The target is the S-adenosylmethionine decarboxylase proenzyme from Pseudomonadota, the precursor of an enzyme of polyamine biosynthesis. The site centres on a helix that displays a phenylalanine, two arginines and two alanines, next to a loop bearing an aspartate. The binder is an antibody Fv, numbered sequentially along each chain. All structures and effects on binding described here are computed predictions, not laboratory measurements.

Target sequence: MTEAASGAETGPQYRPGTHILLDFWGATGLDDQSFIEQAMRRAAAACNATVLETRFHHFGANSGITGVALLAESHISIHTWPETGYVALDVFMCGDCRAEEAIAPLQAAFQPSNLKITAVARGSLTPDASA

Starting design: VH: QVQLVQSGAEVKKPGASVKLSCKASGFTSTSAYISWVRQAPGQGLEWMGEIYPSHGVTNYAQKFQGRVTITADTSTSTAYMELSSLRSEDTAVYYCARFIFDPIDTPGGDVAEFDISWGQGTLVTVSS VL: DIQMTQSPSSLSASVGDKVTITCHASQGVSNYLAWYQQKPGKAPKPLIYAIDKLQSGVPSRFSGGGSGADYTLTISSLQPEDFATYYCQQLLLLPLTFGQGTKVEIK

Co-folded model of the target and the binder:
Amino acid sequence: MTEAASGAETGPQYRPGTHILLDFWGATGLDDQSFIEQAMRRAAAACNATVLETRFHHFGANSGITGVALLAESHISIHTWPETGYVALDVFMCGDCRAEEAIAPLQAAFQPSNLKITAVARGSLTPDASA
Amino acid sequence: QVQLVQSGAEVKKPGASVKLSCKASGFTSTSAYISWVRQAPGQGLEWMGEIYPSHGVTNYAQKFQGRVTITADTSTSTAYMELSSLRSEDTAVYYCARFIFDPIDTPGGDVAEFDISWGQGTLVTVSS
Amino acid sequence: DIQMTQSPSSLSASVGDKVTITCHASQGVSNYLAWYQQKPGKAPKPLIYAIDKLQSGVPSRFSGGGSGADYTLTISSLQPEDFATYYCQQLLLLPLTFGQGTKVEIK
Repeated sequence: MTEAASGAETGPQYRPGTHILLDFWGATGLDDQSFIEQAMRRAAAACNATVLETRFHHFGANSGITGVALLAESHISIHTWPETGYVALDVFMCGDCRAEEAIAPLQAAFQPSNLKITAVARGSLTPDASA
Repeated sequence: QVQLVQSGAEVKKPGASVKLSCKASGFTSTSAYISWVRQAPGQGLEWMGEIYPSHGVTNYAQKFQGRVTITADTSTSTAYMELSSLRSEDTAVYYCARFIFDPIDTPGGDVAEFDISWGQGTLVTVSS
Repeated sequence: DIQMTQSPSSLSASVGDKVTITCHASQGVSNYLAWYQQKPGKAPKPLIYAIDKLQSGVPSRFSGGGSGADYTLTISSLQPEDFATYYCQQLLLLPLTFGQGTKVEIK
């Protein structure tokens, strides 16, 4: 036990992270890097997160984009499949940010016909979180 | 530089609708949002909503949800805003504006981009 | 929603005066902050973007500053053409929001 998982080790500065996984089907804008970047920046803003930099790779015309927004609070990543209308997103944040606040702006931007949301707690100081 | 040219002034009765246009000219891109902002006489600026023309994605301020519809025709580089169920307090100058605003210049990729343009404004008068 | 609060709402000044207008955001807006000048019957004119960067063609007597939640627009030596209403705007989070405006009048 090296961090704040016990009474003496649970200092107020340690916060477990939240990892939100988003699967969007029937989405729009999946081959448009500028659109995707603005959606990710708005999502970070909704979470009160600070964007440090972004990096994208476009696999060519009518092909997908993979990308990341590096945040002071962790990251948002994306990978798109324009041909099928599918996008995989992950939102990982710690501290005072609320990663779940990214869902609404990302959903409003990509307009999926179907979606799946999976939330995972990260950064427990012990493997079973019960120490 | 993008120039935004708006349709002419309108006089409407309460309960009517108005549809305004905003044509982009010069070096233009359909990869940016076009916003609508209004200003009542002697009042400040109020954002109404936006559209991303190439994808048709819209966002509306909650105050105007259900009364405002923003559309775009990419073949003519024109955005439209329609406001329904007009009231006297809807008397205002209506602006279209383009807010491309990325102040972060990151290593290995993105260059900061700033392009803020306003149309000349369209006065809509709702006479009681 | 991010609320933008300007102060003062109006001020009177003479040509040559230094004028400072403040804008308080209800949360930090990073570099997504702009300042506008508006004269009667005209669209807002961009002055400052990204907190402190001067729009092309804007005189150097205009400057911007601030960080976190508090921002300023300064006119170092007021000129006759500077009597107008000034607005701040945040461009980070929807809905986009403006300050209520600061009217700068001749004394």

At the start, heavy-chain Y52, H55 and V57 of CDR-H2 gather around target F35, and the first two form hydrogen bonds with target D32. Target R42 makes a salt bridge with heavy-chain E50 and lies against heavy-chain Y33 and light-chain L94. Target R41 meets heavy-chain I104 and light-chain Y32, while light-chain L92 and L93 cover the target's alanine pair, A45 and A46.

The first mutant changes S to D at heavy-chain position 31, in CDR-H1, and Y to W at light-chain position 32, in CDR-L1. The serine grazes target D32 and S34, and the tyrosine hydrogen-bonds to target R41. The result is a predicted loss, and the starting design stays. The new aspartate sits near the like charge of target D32, while the tryptophan rests against R41 without the hydrogen bond. Either effect could be responsible.

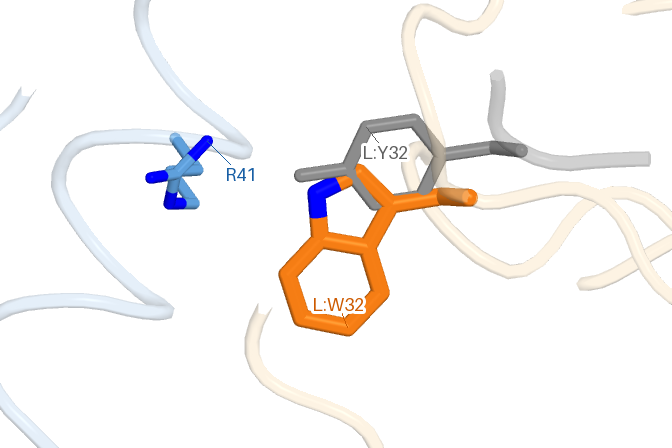
Y to W at light-chain position 32 beside target R41, with the old side chain in gray, the new one in orange and the target in blue. Only one of the repeated predictions is pictured each time, with dashes for its possible hydrogen bonds; the text counts only contacts that most of the models share.

The next mutant pairs Y to L at heavy-chain position 33, in CDR-H1, with T to Y at heavy-chain position 106, in CDR-H3. Y33 lies against target Q38 and R42, whereas T106 has no lasting contact. A large predicted loss follows, and neither change is kept. The antibody cannot be placed reliably on the target. Removing the ring may deprive Q38 and R42 of a supporting surface, or the bulky new tyrosine may disturb CDR-H3.

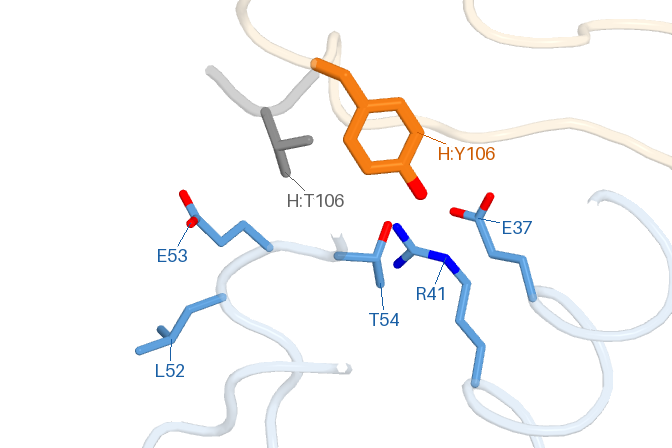
T to Y at heavy-chain position 106, overlaid on the earlier pose with target E37, R41, L52, E53 and T54.

Two changes in CDR-H3 follow: F to I at heavy-chain position 101 and A to L at heavy-chain position 112. Neither original residue touches the target consistently. Together the changes bring a predicted gain, making this the best design so far. The new side chains also lack steady contacts, but heavy-chain D110 acquires a salt bridge with target R41. Altered packing within the antibody may position the loop better, although the two changes cannot be weighed separately.

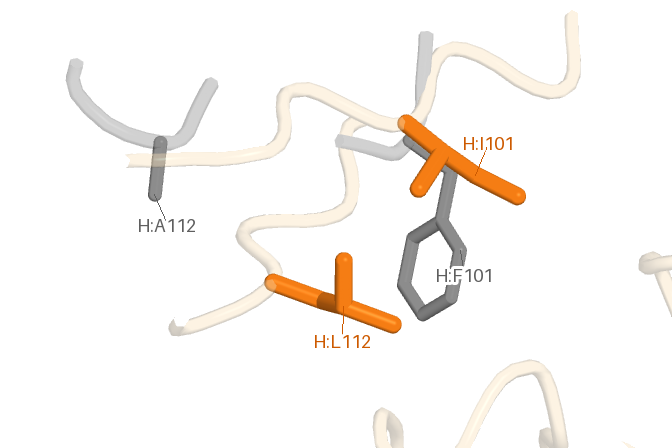
F to I at heavy-chain position 101 and A to L at heavy-chain position 112.

On this new background, a mutant changes Y to N at heavy-chain position 52, in CDR-H2, and P to L at heavy-chain position 103, in CDR-H3. The tyrosine contacts target F35, and the proline target R41. The predicted loss is large, and both changes are dropped. The asparagine still meets F35, the leucine reaches target E37, R41 and T54, and several polar contacts appear elsewhere. However, heavy-chain Y33 lets go of target R42, and heavy-chain D110 loses its bridge to R41. The new contacts may be poor compensation for those at the arginines, and the loop may miss the rigidity of proline.

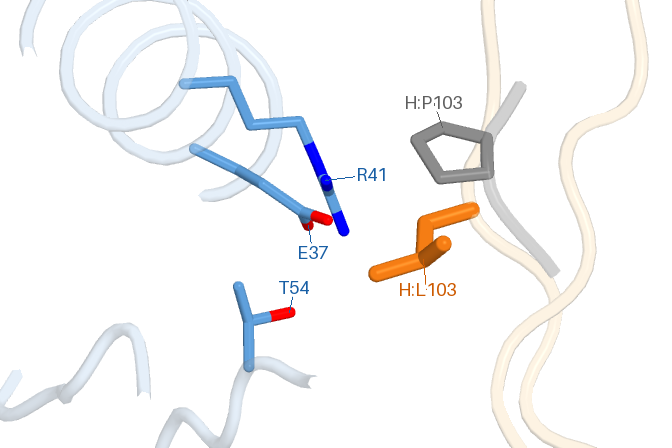
P to L at heavy-chain position 103, with target E37, R41 and T54.

Another mutant combines Y to F at heavy-chain position 52 with D to E at heavy-chain position 105, in CDR-H3. The tyrosine rests on target F35, and the aspartate lies near the like charge of target E53. Against the best design so far, this is a predicted loss. The phenylalanine keeps the F35 contact. The longer glutamate forms a salt bridge with target R41 and a hydrogen bond to the target T54 backbone, but it also approaches the acidic target E37. That repulsion, the missing hydroxyl or a lost hydrogen bond from heavy-chain Y33 to target R42 may outweigh the additions.

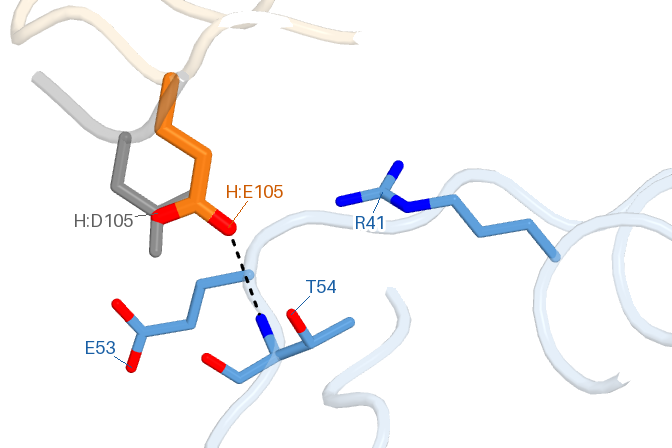
D to E at heavy-chain position 105, with target R41, E53 and T54.

Within CDR-H2, the next changes are S to V at heavy-chain position 54 and V to I at heavy-chain position 57. The serine only brushes target D32, while V57 sits against target F35 and A109. The pair gives a predicted loss and is set aside. The new valine offers D32 no side-chain hydrogen bond, and the isoleucine contacts target F35 and Q111. The heavy-chain T58 backbone gains a bond to Q111, but heavy-chain Y33 parts from target R42, suggesting that the added bulk alters how the antibody seats.

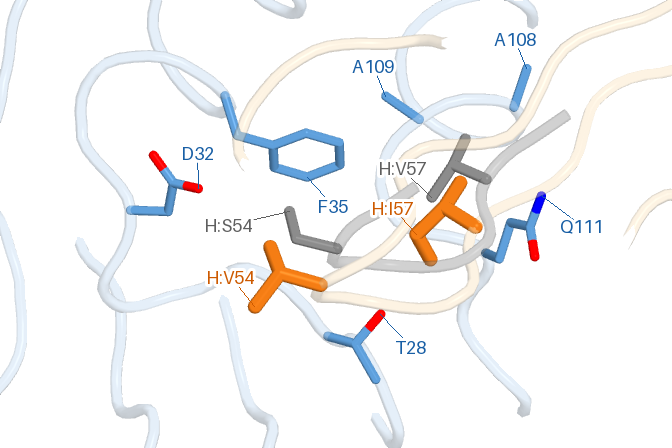
S to V at heavy-chain position 54 and V to I at heavy-chain position 57, near target D32, F35, A109 and Q111.

D to H at heavy-chain position 105 is then tried with Y to W at light-chain position 32. The aspartate is close to target E53, and the tyrosine now only skims target R41. A loss is predicted. The histidine makes scant contact with target T54, and the tryptophan lies against R41. Meanwhile heavy-chain D110 comes near the like charge of target E37, and heavy-chain Y33 loses its hydrogen bond to target R42. Both mutants containing this tryptophan fall behind, which casts suspicion on it without isolating it.

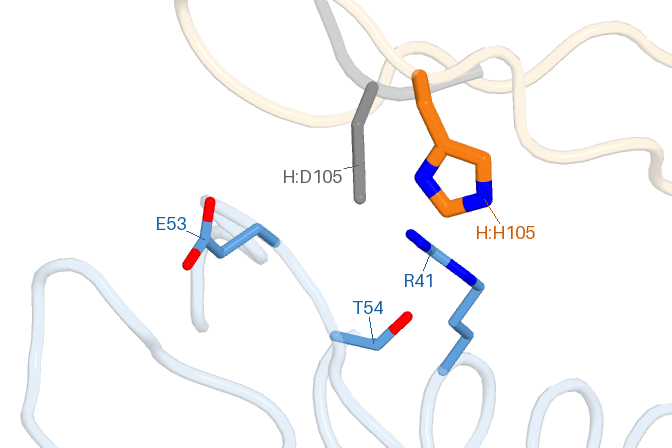
D to H at heavy-chain position 105, with target R41, E53 and T54.

The following mutant introduces two charges: N to E at heavy-chain position 59, in CDR-H2, and P to R at heavy-chain position 103. The asparagine lightly touches target R42 and A108, and the proline rests on target R41. The outcome is a large predicted loss. The glutamate only grazes A108. The arginine forms a salt bridge with target E37 and hydrogen bonds with target T54, but brings positive charge next to R41. Both replacements of P103 accompany large losses, so the proline's control of loop shape may matter, though each comes with a second change.

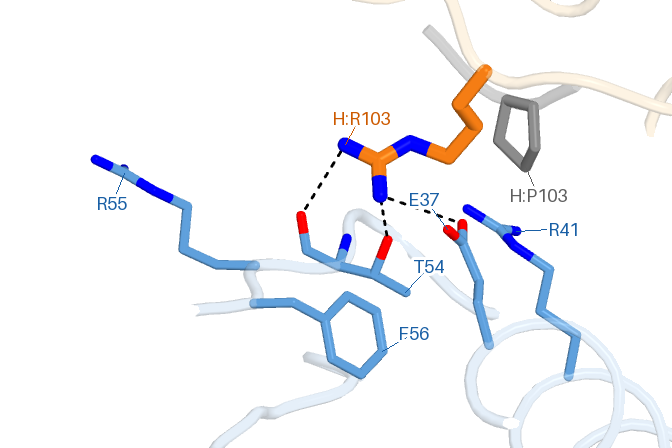
P to R at heavy-chain position 103, with the old binder overlaid on the new pose near target E37, R41 and T54.

Next come Y to S at heavy-chain position 33 and L to Y at light-chain position 92, in CDR-L3. Y33 contacts target Q38 and R42 and hydrogen-bonds to the latter, while the leucine covers target A45. This mutant suffers a large predicted loss and has no dependable binding pose. Serine may be too small to stand in for the ring, or tyrosine may be too large to sit against the helix at A45.

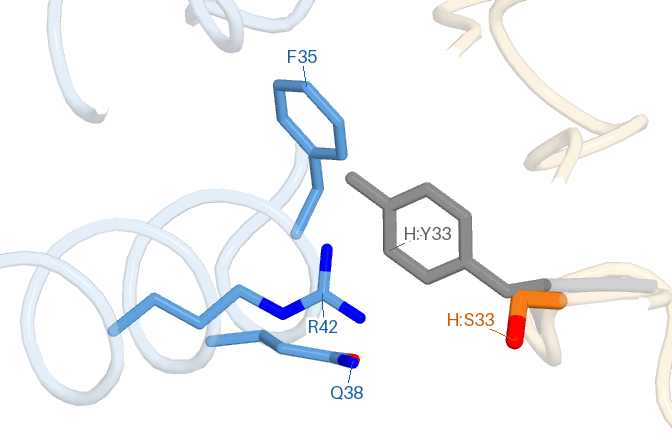
Y to S at heavy-chain position 33, overlaid on the earlier pose with target F35, Q38 and R42.

A further mutant changes Y to T at heavy-chain position 33 and E to Y at heavy-chain position 50, in CDR-H2. Both original residues engage target R42, the glutamate through a salt bridge. The prediction is a loss, leaving the best design so far unchanged. Neither new residue holds a steady contact, and the antibody shifts. Heavy-chain T58 and N59 bond to target Q111 and light-chain Y32 meets R42, while heavy-chain V57 leaves target F35 and light-chain L93 leaves the alanine pair. Removing two partners of R42 at once probably unsettles the pose.

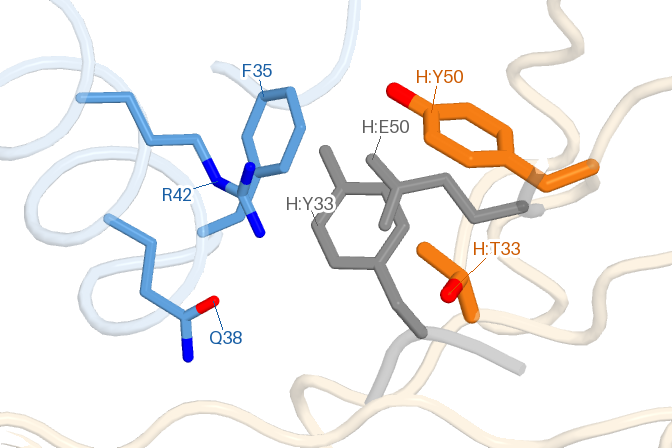
Y to T at heavy-chain position 33 and E to Y at heavy-chain position 50, with target F35, Q38 and R42.

The next pair is H to N at heavy-chain position 55, in CDR-H2, and L to Y at light-chain position 94, in CDR-L3. The histidine touches target G29, D32 and F35 and hydrogen-bonds to D32, and the leucine lies against target R42. A gain is predicted, and both changes are carried forward. The asparagine preserves the D32 bond, while the tyrosine hydrogen-bonds to R42 and reaches target A108. Heavy-chain Y52, S54 and T58 gain hydrogen bonds to target Q38, D32 and Q111, respectively, and heavy-chain Y33 gives up its contacts with Q38 and R42. This wider polar network plausibly explains the gain, which belongs to the two changes jointly.

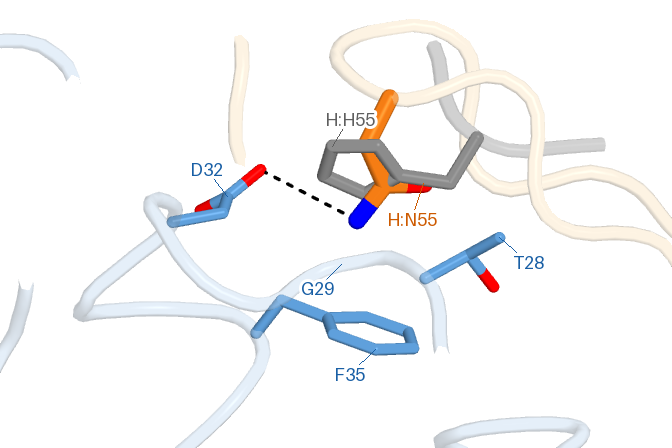
H to N at heavy-chain position 55, with target T28, G29, D32 and F35.

From there, a mutant changes S to I at heavy-chain position 31 and L to Q at light-chain position 91, in CDR-L3. The serine brushes target S34 and Q38, and the leucine's backbone hydrogen-bonds to target R42. A large predicted loss rules the pair out. The antibody adopts a different pose, with the isoleucine on target A119, V120 and A121 and the glutamine just reaching target R15. An exposed hydrophobic residue may favor another patch, or the leucine may be needed to support CDR-L3.

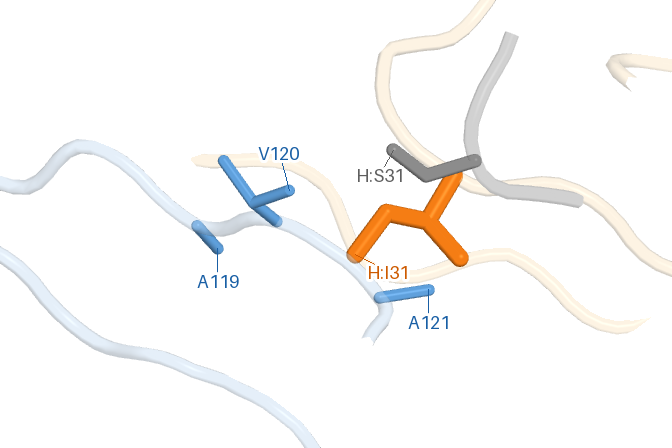
S to I at heavy-chain position 31, with the old binder overlaid on the new pose beside target A119, V120 and A121.

T to L at heavy-chain position 58, in CDR-H2, is next combined with Y to R at light-chain position 32. The threonine's backbone bonds to target Q111, and the tyrosine now lies across target R42 and A45. The predicted loss is large, and no reliable pose emerges. There are thus no contacts to interpret, but an arginine facing target R41 and R42 would be expected to repel them.

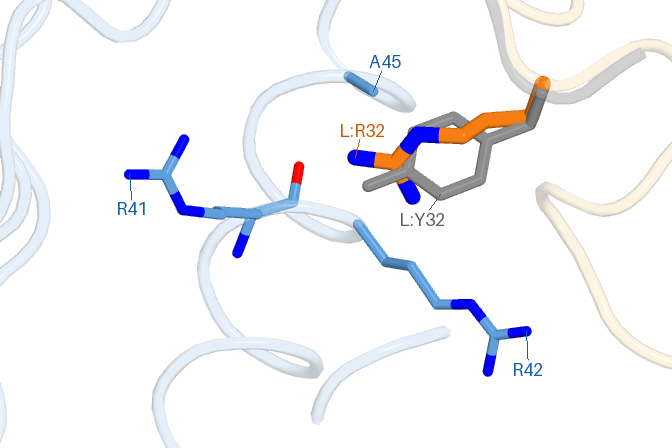
Y to R at light-chain position 32, overlaid on the earlier pose with target R41, R42 and A45.

Another mutant carries N to D at heavy-chain position 59 and L to Y at light-chain position 93, in CDR-L3. By now the asparagine touches target A108 and hydrogen-bonds to its backbone, and the leucine rests on target P105. The changes yield a predicted loss and are discarded. The aspartate loses the bond, probably because its side chain cannot donate a hydrogen to a backbone carbonyl. The tyrosine contacts target A46 instead of P105, and light-chain Y94 comes away from A108, so either change may loosen this edge of the interface.

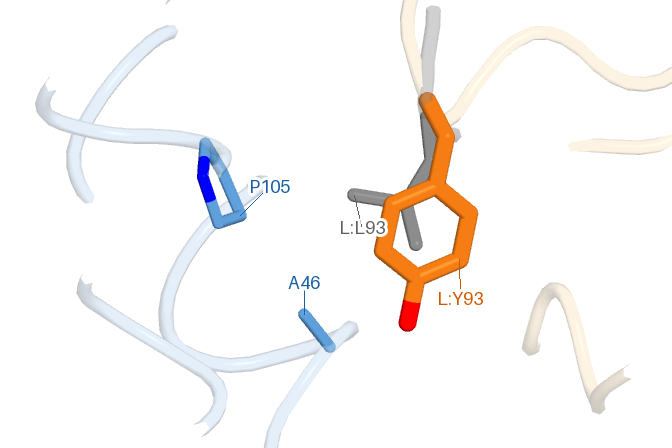
L to Y at light-chain position 93, with target A46 and P105.

Back in CDR-H3, a mutant changes I to K at heavy-chain position 100 and D to E at heavy-chain position 110. The isoleucine has no steady target contact, and the aspartate now touches target V51 with no bridge to target R41. The result is a predicted gain, and both changes are kept. The glutamate forms a salt bridge with R41, stays against V51 and adds a backbone-to-backbone hydrogen bond with it. At target R42, light-chain L92 takes over the backbone bond from L91, and light-chain Y94 adds packing. The glutamate's extra methylene may let it serve both partners, although an indirect contribution from the lysine, which has no lasting contact, cannot be excluded.

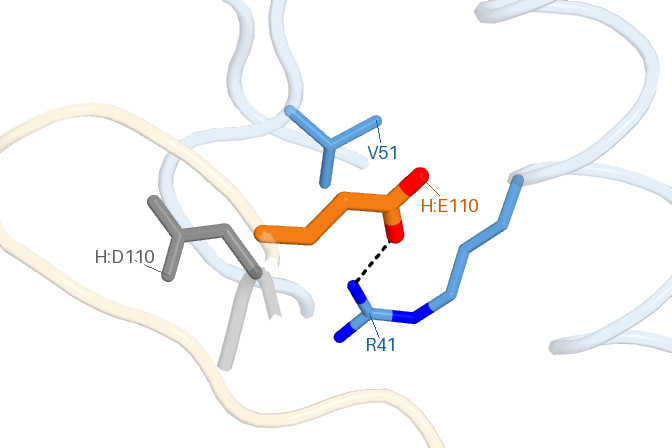
D to E at heavy-chain position 110, with target R41 and V51.

This mutant is the best design overall, with a large predicted gain over the start and a confidently modelled interface. It carries heavy-chain N55, K100, I101, E110 and L112 and light-chain Y94.

Final design: VH: QVQLVQSGAEVKKPGASVKLSCKASGFTSTSAYISWVRQAPGQGLEWMGEIYPSNGVTNYAQKFQGRVTITADTSTSTAYMELSSLRSEDTAVYYCARFKIDPIDTPGGEVLEFDISWGQGTLVTVSS VL: DIQMTQSPSSLSASVGDKVTITCHASQGVSNYLAWYQQKPGKAPKPLIYAIDKLQSGVPSRFSGGGSGADYTLTISSLQPEDFATYYCQQLLLYPLTFGQGTKVEIK

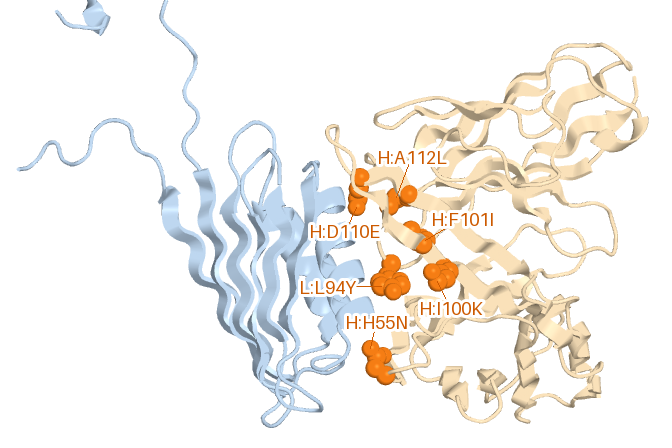
The whole final complex, with the target in pale blue, the binder in pale orange and the side chains that differ from the start as orange spheres.

The predictions favor a binder that gives each of the target's two central arginines suitable partners. Target R41 takes acidic side chains at heavy-chain positions 105 and 110, aspartate and glutamate respectively, with heavy-chain P103 alongside. Target R42 takes aromatic packing and neutral hydrogen-bond acceptors, supplied among light-chain Y32, Y94 and the L92 backbone. Leucines at light-chain positions 92 and 93 cover the nonpolar target A45, A46 and P105.

In CDR-H2, the favored arrangement surrounds target F35 with heavy-chain Y52, N55 and V57, with Y52 also bonding to target Q38. Small hydrogen-bond donors suit heavy-chain positions 54 and 55, facing target D32, and an amide suits position 59, facing the target A108 backbone. Residues of CDR-H3 that do not touch the target can matter as well.

Because the changes come in pairs, the cautions are inferences. The predictions disfavor new positive charge beside target R41 and R42, acids close to target D32 or E37, tryptophan at light-chain position 32, and replacement of heavy-chain Y52 or P103. They also disfavor removing heavy-chain Y33 while it supports R42, and they give little reward for extra contacts that come at the expense of the hold on the two arginines.